Side-chain substitutions in an antibody Fv against an Agrococcus DUF2255 protein

The target is a DUF2255 family protein from Agrococcus: MTWQPDELAAVHGAKELEIITSRADGSLRKPVPIWHAAVDGELYVRSAYGPDSAWYRRTADAAFAHIKAGGVSADVTAEHLDEDDTVHDAIDAAMREKYGAWPESLATIVSPESRRVTLRLTPGI

The starting Fv (chains H: and L:, each numbered sequentially; target residues carry no prefix) is: VH: QVQLQQSGAELVKPGASVKISCKASGYDIDTWYMNWVKQRPGKGLEWIGQIVLYVKWENYNGKFKGKATLTADKSSSTAYMQFSSLTSEDSAVYFCARSNRLPRKLTMYWGQGTTLTVSS VL: DIQMTQTTSSLSASLGDRVSISCRASQDVKKLLNWYQQKPDGTVKLLIHYASNLQSGVPSRFSGSGFGTDYSLTITNLEQEDIATYFCQQSRMYPWTFGAGTKLEIK

All structures and effects described here are predictions from a structural model, plausible but untested by experiment.

The first mutant combines V to I at position H:52 with R to E at position H:101. Predicted affinity decreases sharply. In the parent, H:R101 lies against F64 and forms a salt bridge with D75, while H:V52 only grazes L28. The mutant cannot be placed reliably on the target, so repulsion between glutamate and D75 is only a plausible explanation.

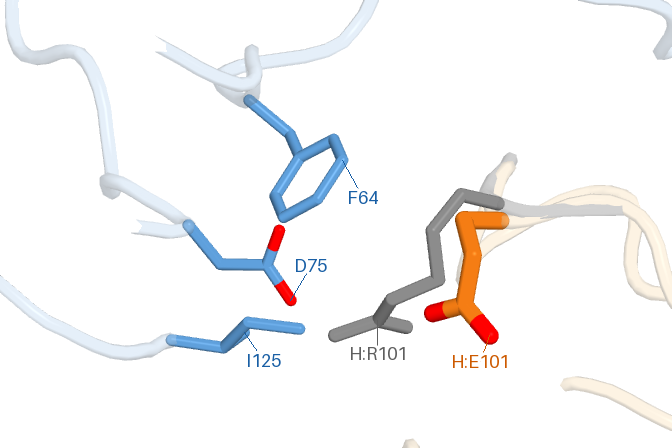
R to E at position H:101, overlaid on the parent's pose near F64, D75 and I125, with the old side chain gray, the new one orange and target residues blue. These views use one predicted model apiece and draw its polar contacts as dashes; the text goes by what most predictions agree on, which may be fewer bonds.

Changing W to S at position H:32 and K to Y at position H:56 greatly decreases predicted affinity. The tryptophan covers the target loop D25, G26 and S27, whereas serine finds no lasting contact. A new backbone hydrogen bond between H:Y56 and K68 apparently cannot make up for that lost surface.

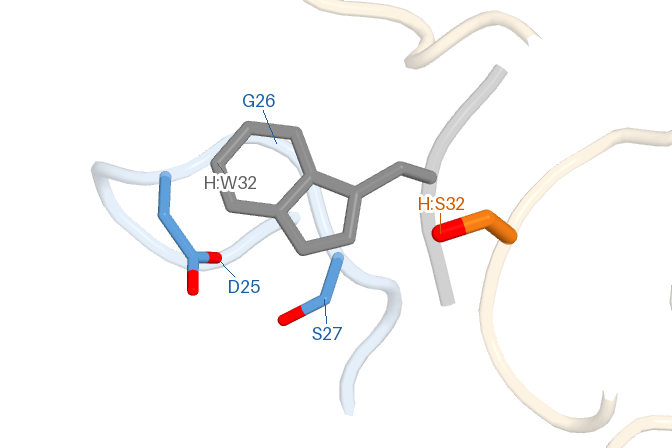
W to S at position H:32, beside D25, G26 and S27.

With T to W at position H:31 and V to L at position H:52, predicted affinity decreases. H:W31 keeps the main-chain hydrogen bond to L28 and reaches K30, and H:L52 settles against L28. However, H:V55 loses its contacts with I20, L28 and K68, suggesting that the added bulk displaces a useful neighbor.

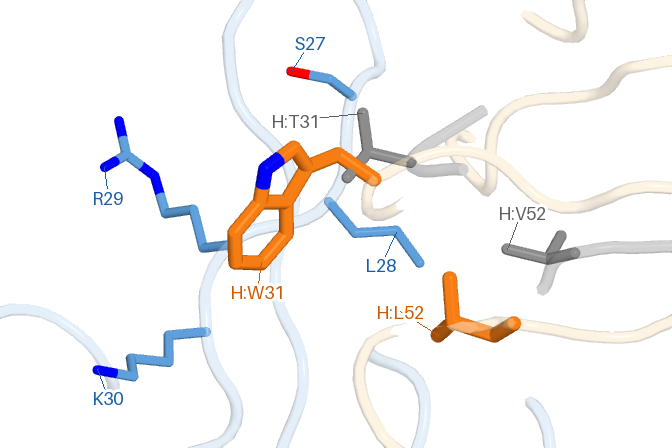
T to W at position H:31 and V to L at position H:52, along S27 to K30.

The next mutant carries T to L at position H:31 and L to I at position H:102. Predicted affinity increases, and it becomes the parent. H:L31 retains the main-chain bond to L28, and H:I102, in CDR-H3, meets S22 and G26 as leucine did. These contacts neither explain the gain nor assign it to one substitution.

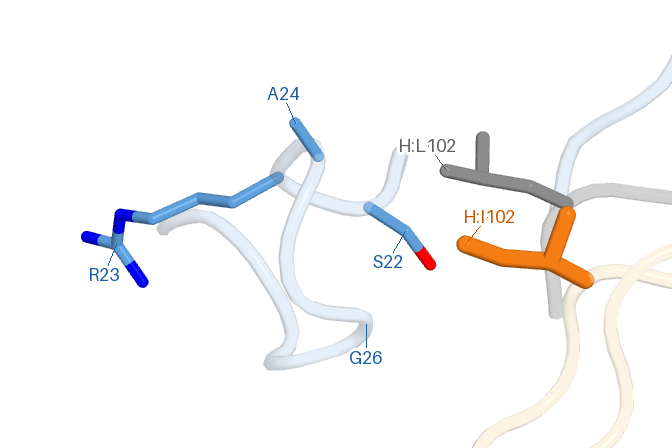
L to I at position H:102, near S22, R23, A24 and G26.

In the light chain, L to F at position L:32 and Y to F at position L:94 leave predicted affinity essentially unchanged. Either residue at L:32 rests on I125, and either ring at L:94 only brushes D75. The parent is retained.

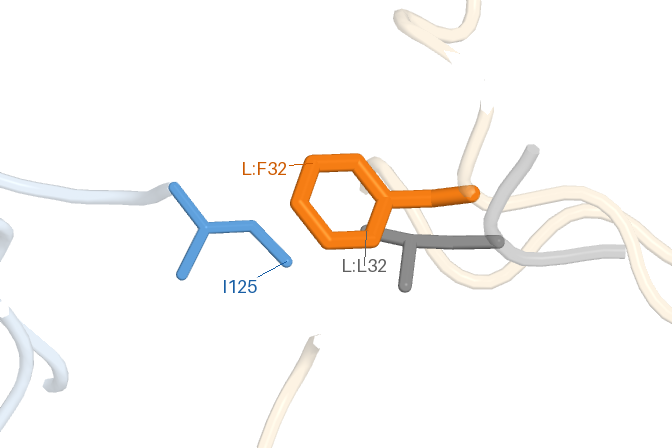
L to F at position L:32, beside I125.

Pairing W to Y at position H:57 with R to Q at position L:92 increases predicted affinity, and both are carried forward. In CDR-H2, H:Y57 keeps the contacts with H66 and S73 and adds D75. H:Y33 trades L28 for a hydrogen bond to D75, and H:V55 gains H66, although H:I102 loses G26 and H:P103 loses I125. L:92 stays peripheral, so a better fit around D75 is the likelier cause, though neither substitution is tested alone.

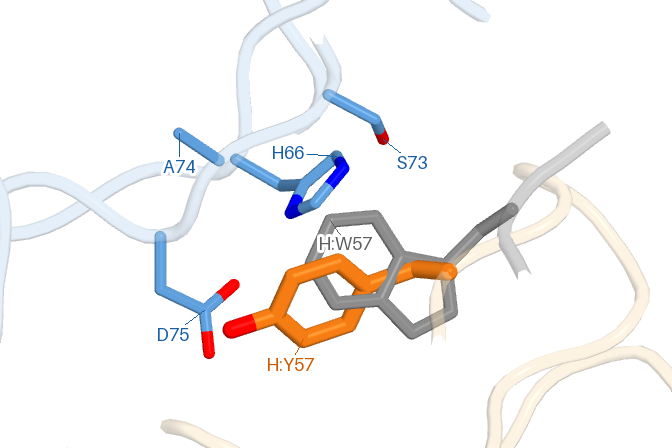
W to Y at position H:57, with H66, S73, A74 and D75.

A single substitution, P to S at position H:103, causes a large decrease in predicted affinity. Proline sits against the ring of F64, which serine scarcely reaches, and H:L31 also loses contact with S27. Proline probably supplies both a nonpolar surface and a restraint on the shape of CDR-H3.

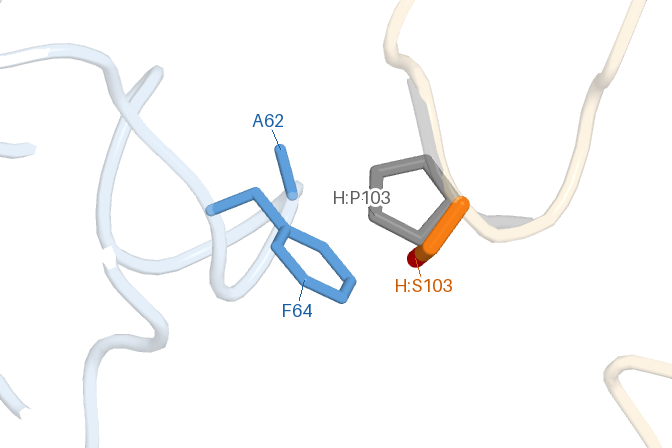
P to S at position H:103, near A62 and F64.

After K to E at position H:56, predicted affinity increases, making this mutant the parent. Lysine has no stable partner here, but glutamate forms a salt bridge with K68. Neighboring H:V55 gives up its backbone hydrogen bond to K68 and gains contact with L28. The benefit belongs to this one substitution and most likely reflects complementary charge.

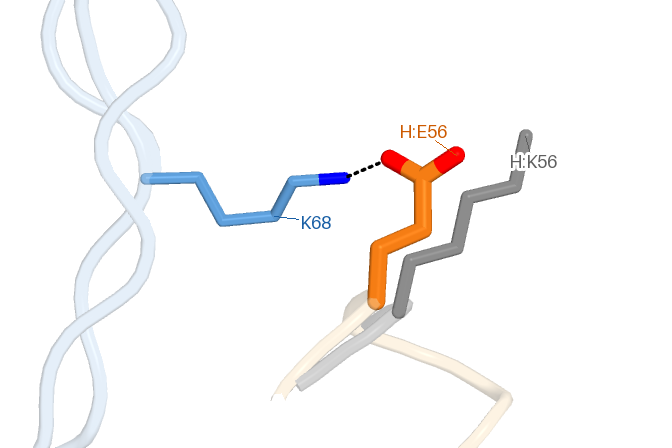
K to E at position H:56, beside K68.

Substituting Y to M at position H:54 and Y to L at position H:57 decreases predicted affinity steeply. Methionine keeps L28 and exchanges P31 for R29 and K30. Leucine holds only H66, where tyrosine also spans S73, A74 and D75, and both H:Y33 and H:V55 lose packing. The missing ring at H:57 may account for much of the cost.

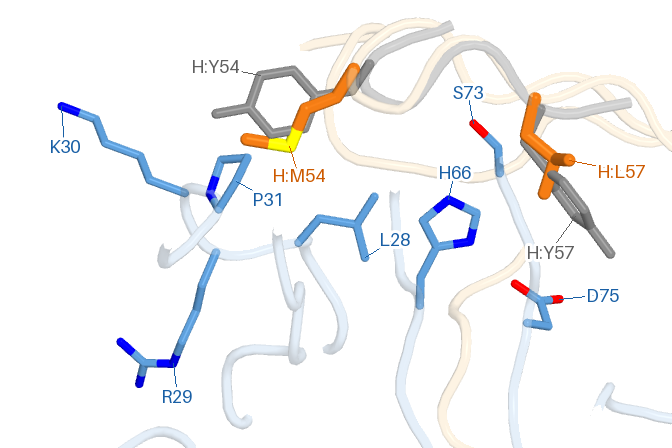
Y to M at position H:54 and Y to L at position H:57, with L28 to P31, H66, S73 and D75.

Another mutant joins P to R at position H:103 with Y to F at position L:94. Predicted affinity decreases greatly, and no dependable binding geometry emerges. In the current parent, H:P103 contacts F64, while L:Y94 hydrogen-bonds to D75 and lies against I125. Phenylalanine lacks the hydroxyl, but it was tolerated in an earlier parent where this residue was less engaged. Losing proline, already costly alone, may be explanation enough.

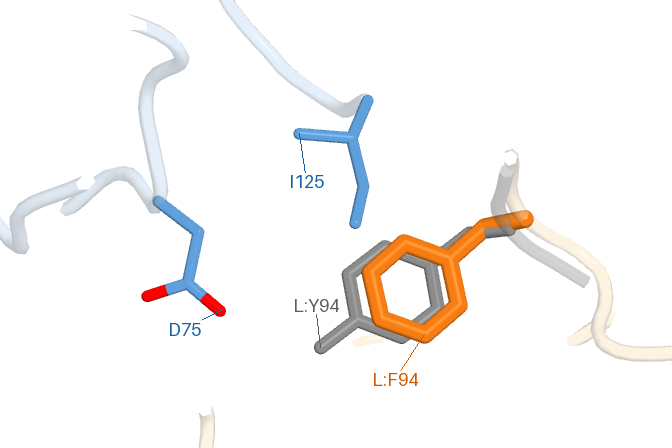
Y to F at position L:94, near D75 and I125.

With E to D at position H:56 and Y to N at position H:57, there is a large decrease in predicted affinity. Aspartate preserves the salt bridge to K68, although H:V55 loses its packing there. Asparagine touches H66 and hydrogen-bonds to D75 but no longer covers S73 and A74. A polar contact seems a poor replacement for a broad aromatic face.

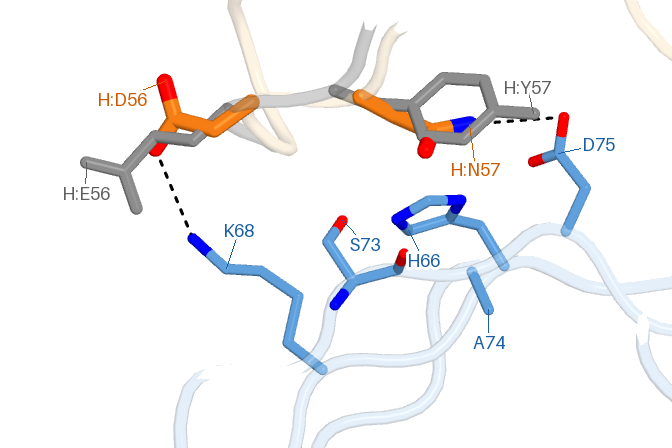
E to D at position H:56 and Y to N at position H:57, with H66, K68 and S73 to D75.

Introducing L to I at position H:31 and P to Y at position H:103 strongly decreases predicted affinity. Isoleucine preserves the contacts with S27 and L28, and tyrosine reaches I125 as well as F64, while H:Y54 loses L28. The contacts do not readily explain so large a drop, which again hints that proline matters for loop shape.

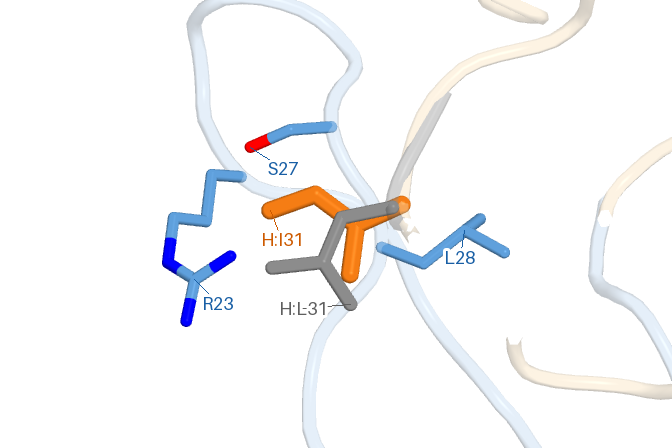
L to I at position H:31, near R23, S27 and L28.

When V to Y at position H:55 accompanies Y to I at position L:94, predicted affinity decreases. H:Y55 occupies the same patch as valine (I20, L28, H66 and K68), but the salt bridge from H:E56 disappears. L:I94 leaves D75 and I125 for G124. Either disruption could be responsible.

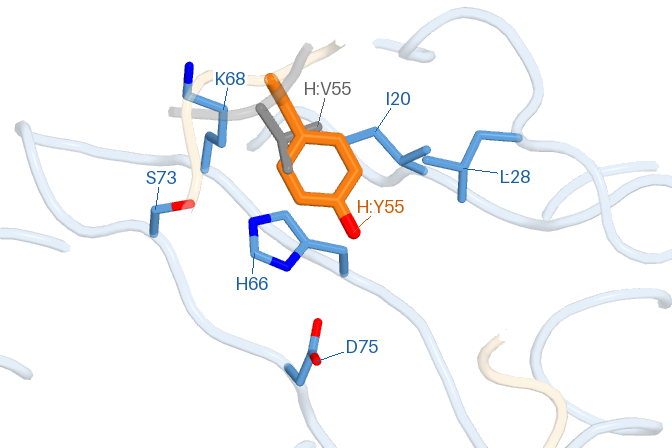
V to Y at position H:55, among I20, L28, H66 and K68.

On its own, Q to R at position H:50 decreases predicted affinity severely. Glutamine hardly reaches D75, whereas arginine forms a salt bridge with it. Meanwhile L:Y94 loses its hydrogen bond to D75, and H:L31 slips off S27. In the parent, D75 already has polar partners in H:Y33, H:R101 and L:Y94, so another large cation probably crowds them.

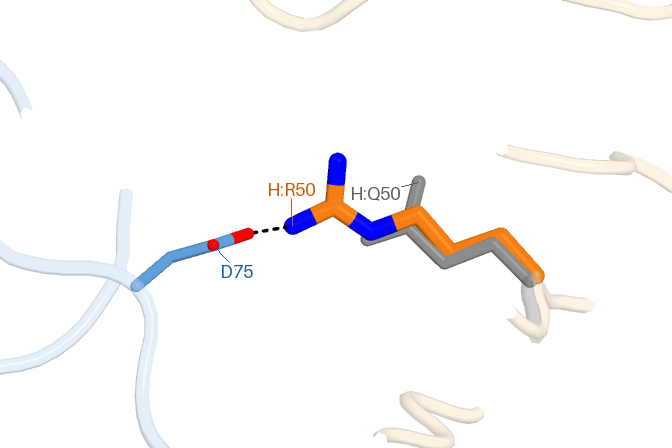
Q to R at position H:50, beside D75.

The combination of R to F at position H:101 and Q to M at position L:92 brings a steep decrease in predicted affinity. Phenylalanine contacts L28, F64, A65, H66 and D75 and makes backbone hydrogen bonds with S22 and G26, while L:92 remains marginal. The salt bridge to D75 is gone, however, and H:L31, H:Y33 and H:Y54 lose packing. Wider nonpolar contact apparently does not replace the charge pair.

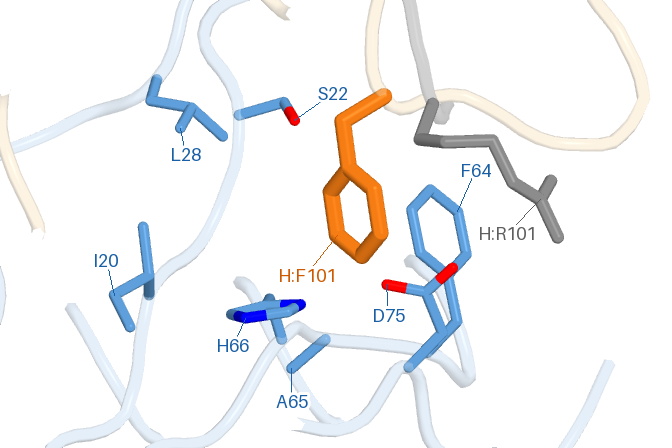
R to F at position H:101, with S22, L28, F64, H66 and D75.

For Y to N at position H:54 together with V to L at position H:55, predicted affinity stays about level, and the parent is kept. Asparagine gives up L28 and P31, leucine maintains I20, L28 and H66, and H:Y57 gains a hydrogen bond to D75. The ring at H:54 appears dispensable, unless the other changes offset its loss.

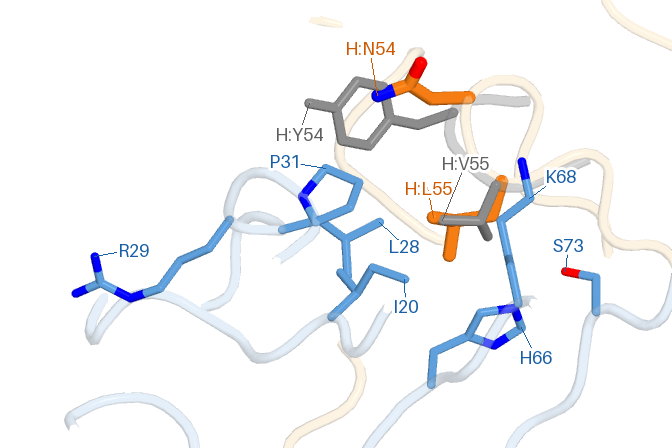
Y to N at position H:54 and V to L at position H:55, near I20, L28, P31, H66 and K68.

The best design overall carries H:L31, H:E56, H:Y57, H:I102 and L:Q92. Its interface is modelled with confidence, and its predicted affinity is far above that of the starting Fv. Its sequence is: VH: QVQLQQSGAELVKPGASVKISCKASGYDIDLWYMNWVKQRPGKGLEWIGQIVLYVEYENYNGKFKGKATLTADKSSSTAYMQFSSLTSEDSAVYFCARSNRIPRKLTMYWGQGTTLTVSS VL: DIQMTQTTSSLSASLGDRVSISCRASQDVKKLLNWYQQKPDGTVKLLIHYASNLQSGVPSRFSGSGFGTDYSLTITNLEQEDIATYFCQQSQMYPWTFGAGTKLEIK

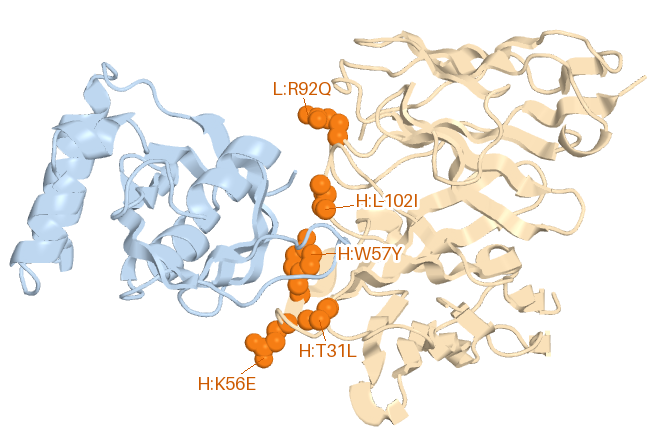
The final complex, with the target pale blue, the binder pale orange and side chains that differ from the start as orange spheres.

Against this target, the predictions favor an interface led by the heavy chain, with an acid at H:56 facing K68 and arginine at H:101 facing D75. They favor tyrosines at H:33 and L:94 as hydrogen-bond partners for D75, an aromatic ring at H:57 (preferably tyrosine) across H66 and S73 to D75, and proline at H:103 against F64. Tryptophan at H:32 appears to suit the D25 to S27 loop, supported by aliphatic side chains at H:31, H:55 and H:102, while H:54 and L:32 seem more tolerant. Only the preferences at H:50, H:56 and H:103 rest on single substitutions. The predictions disfavor replacing the proline, adding arginine at H:50, removing the positive charge at H:101, shrinking H:32 or H:57 to a nonaromatic residue, and adding bulk that disturbs H:V55 or H:E56, even where the mutant gains new contacts.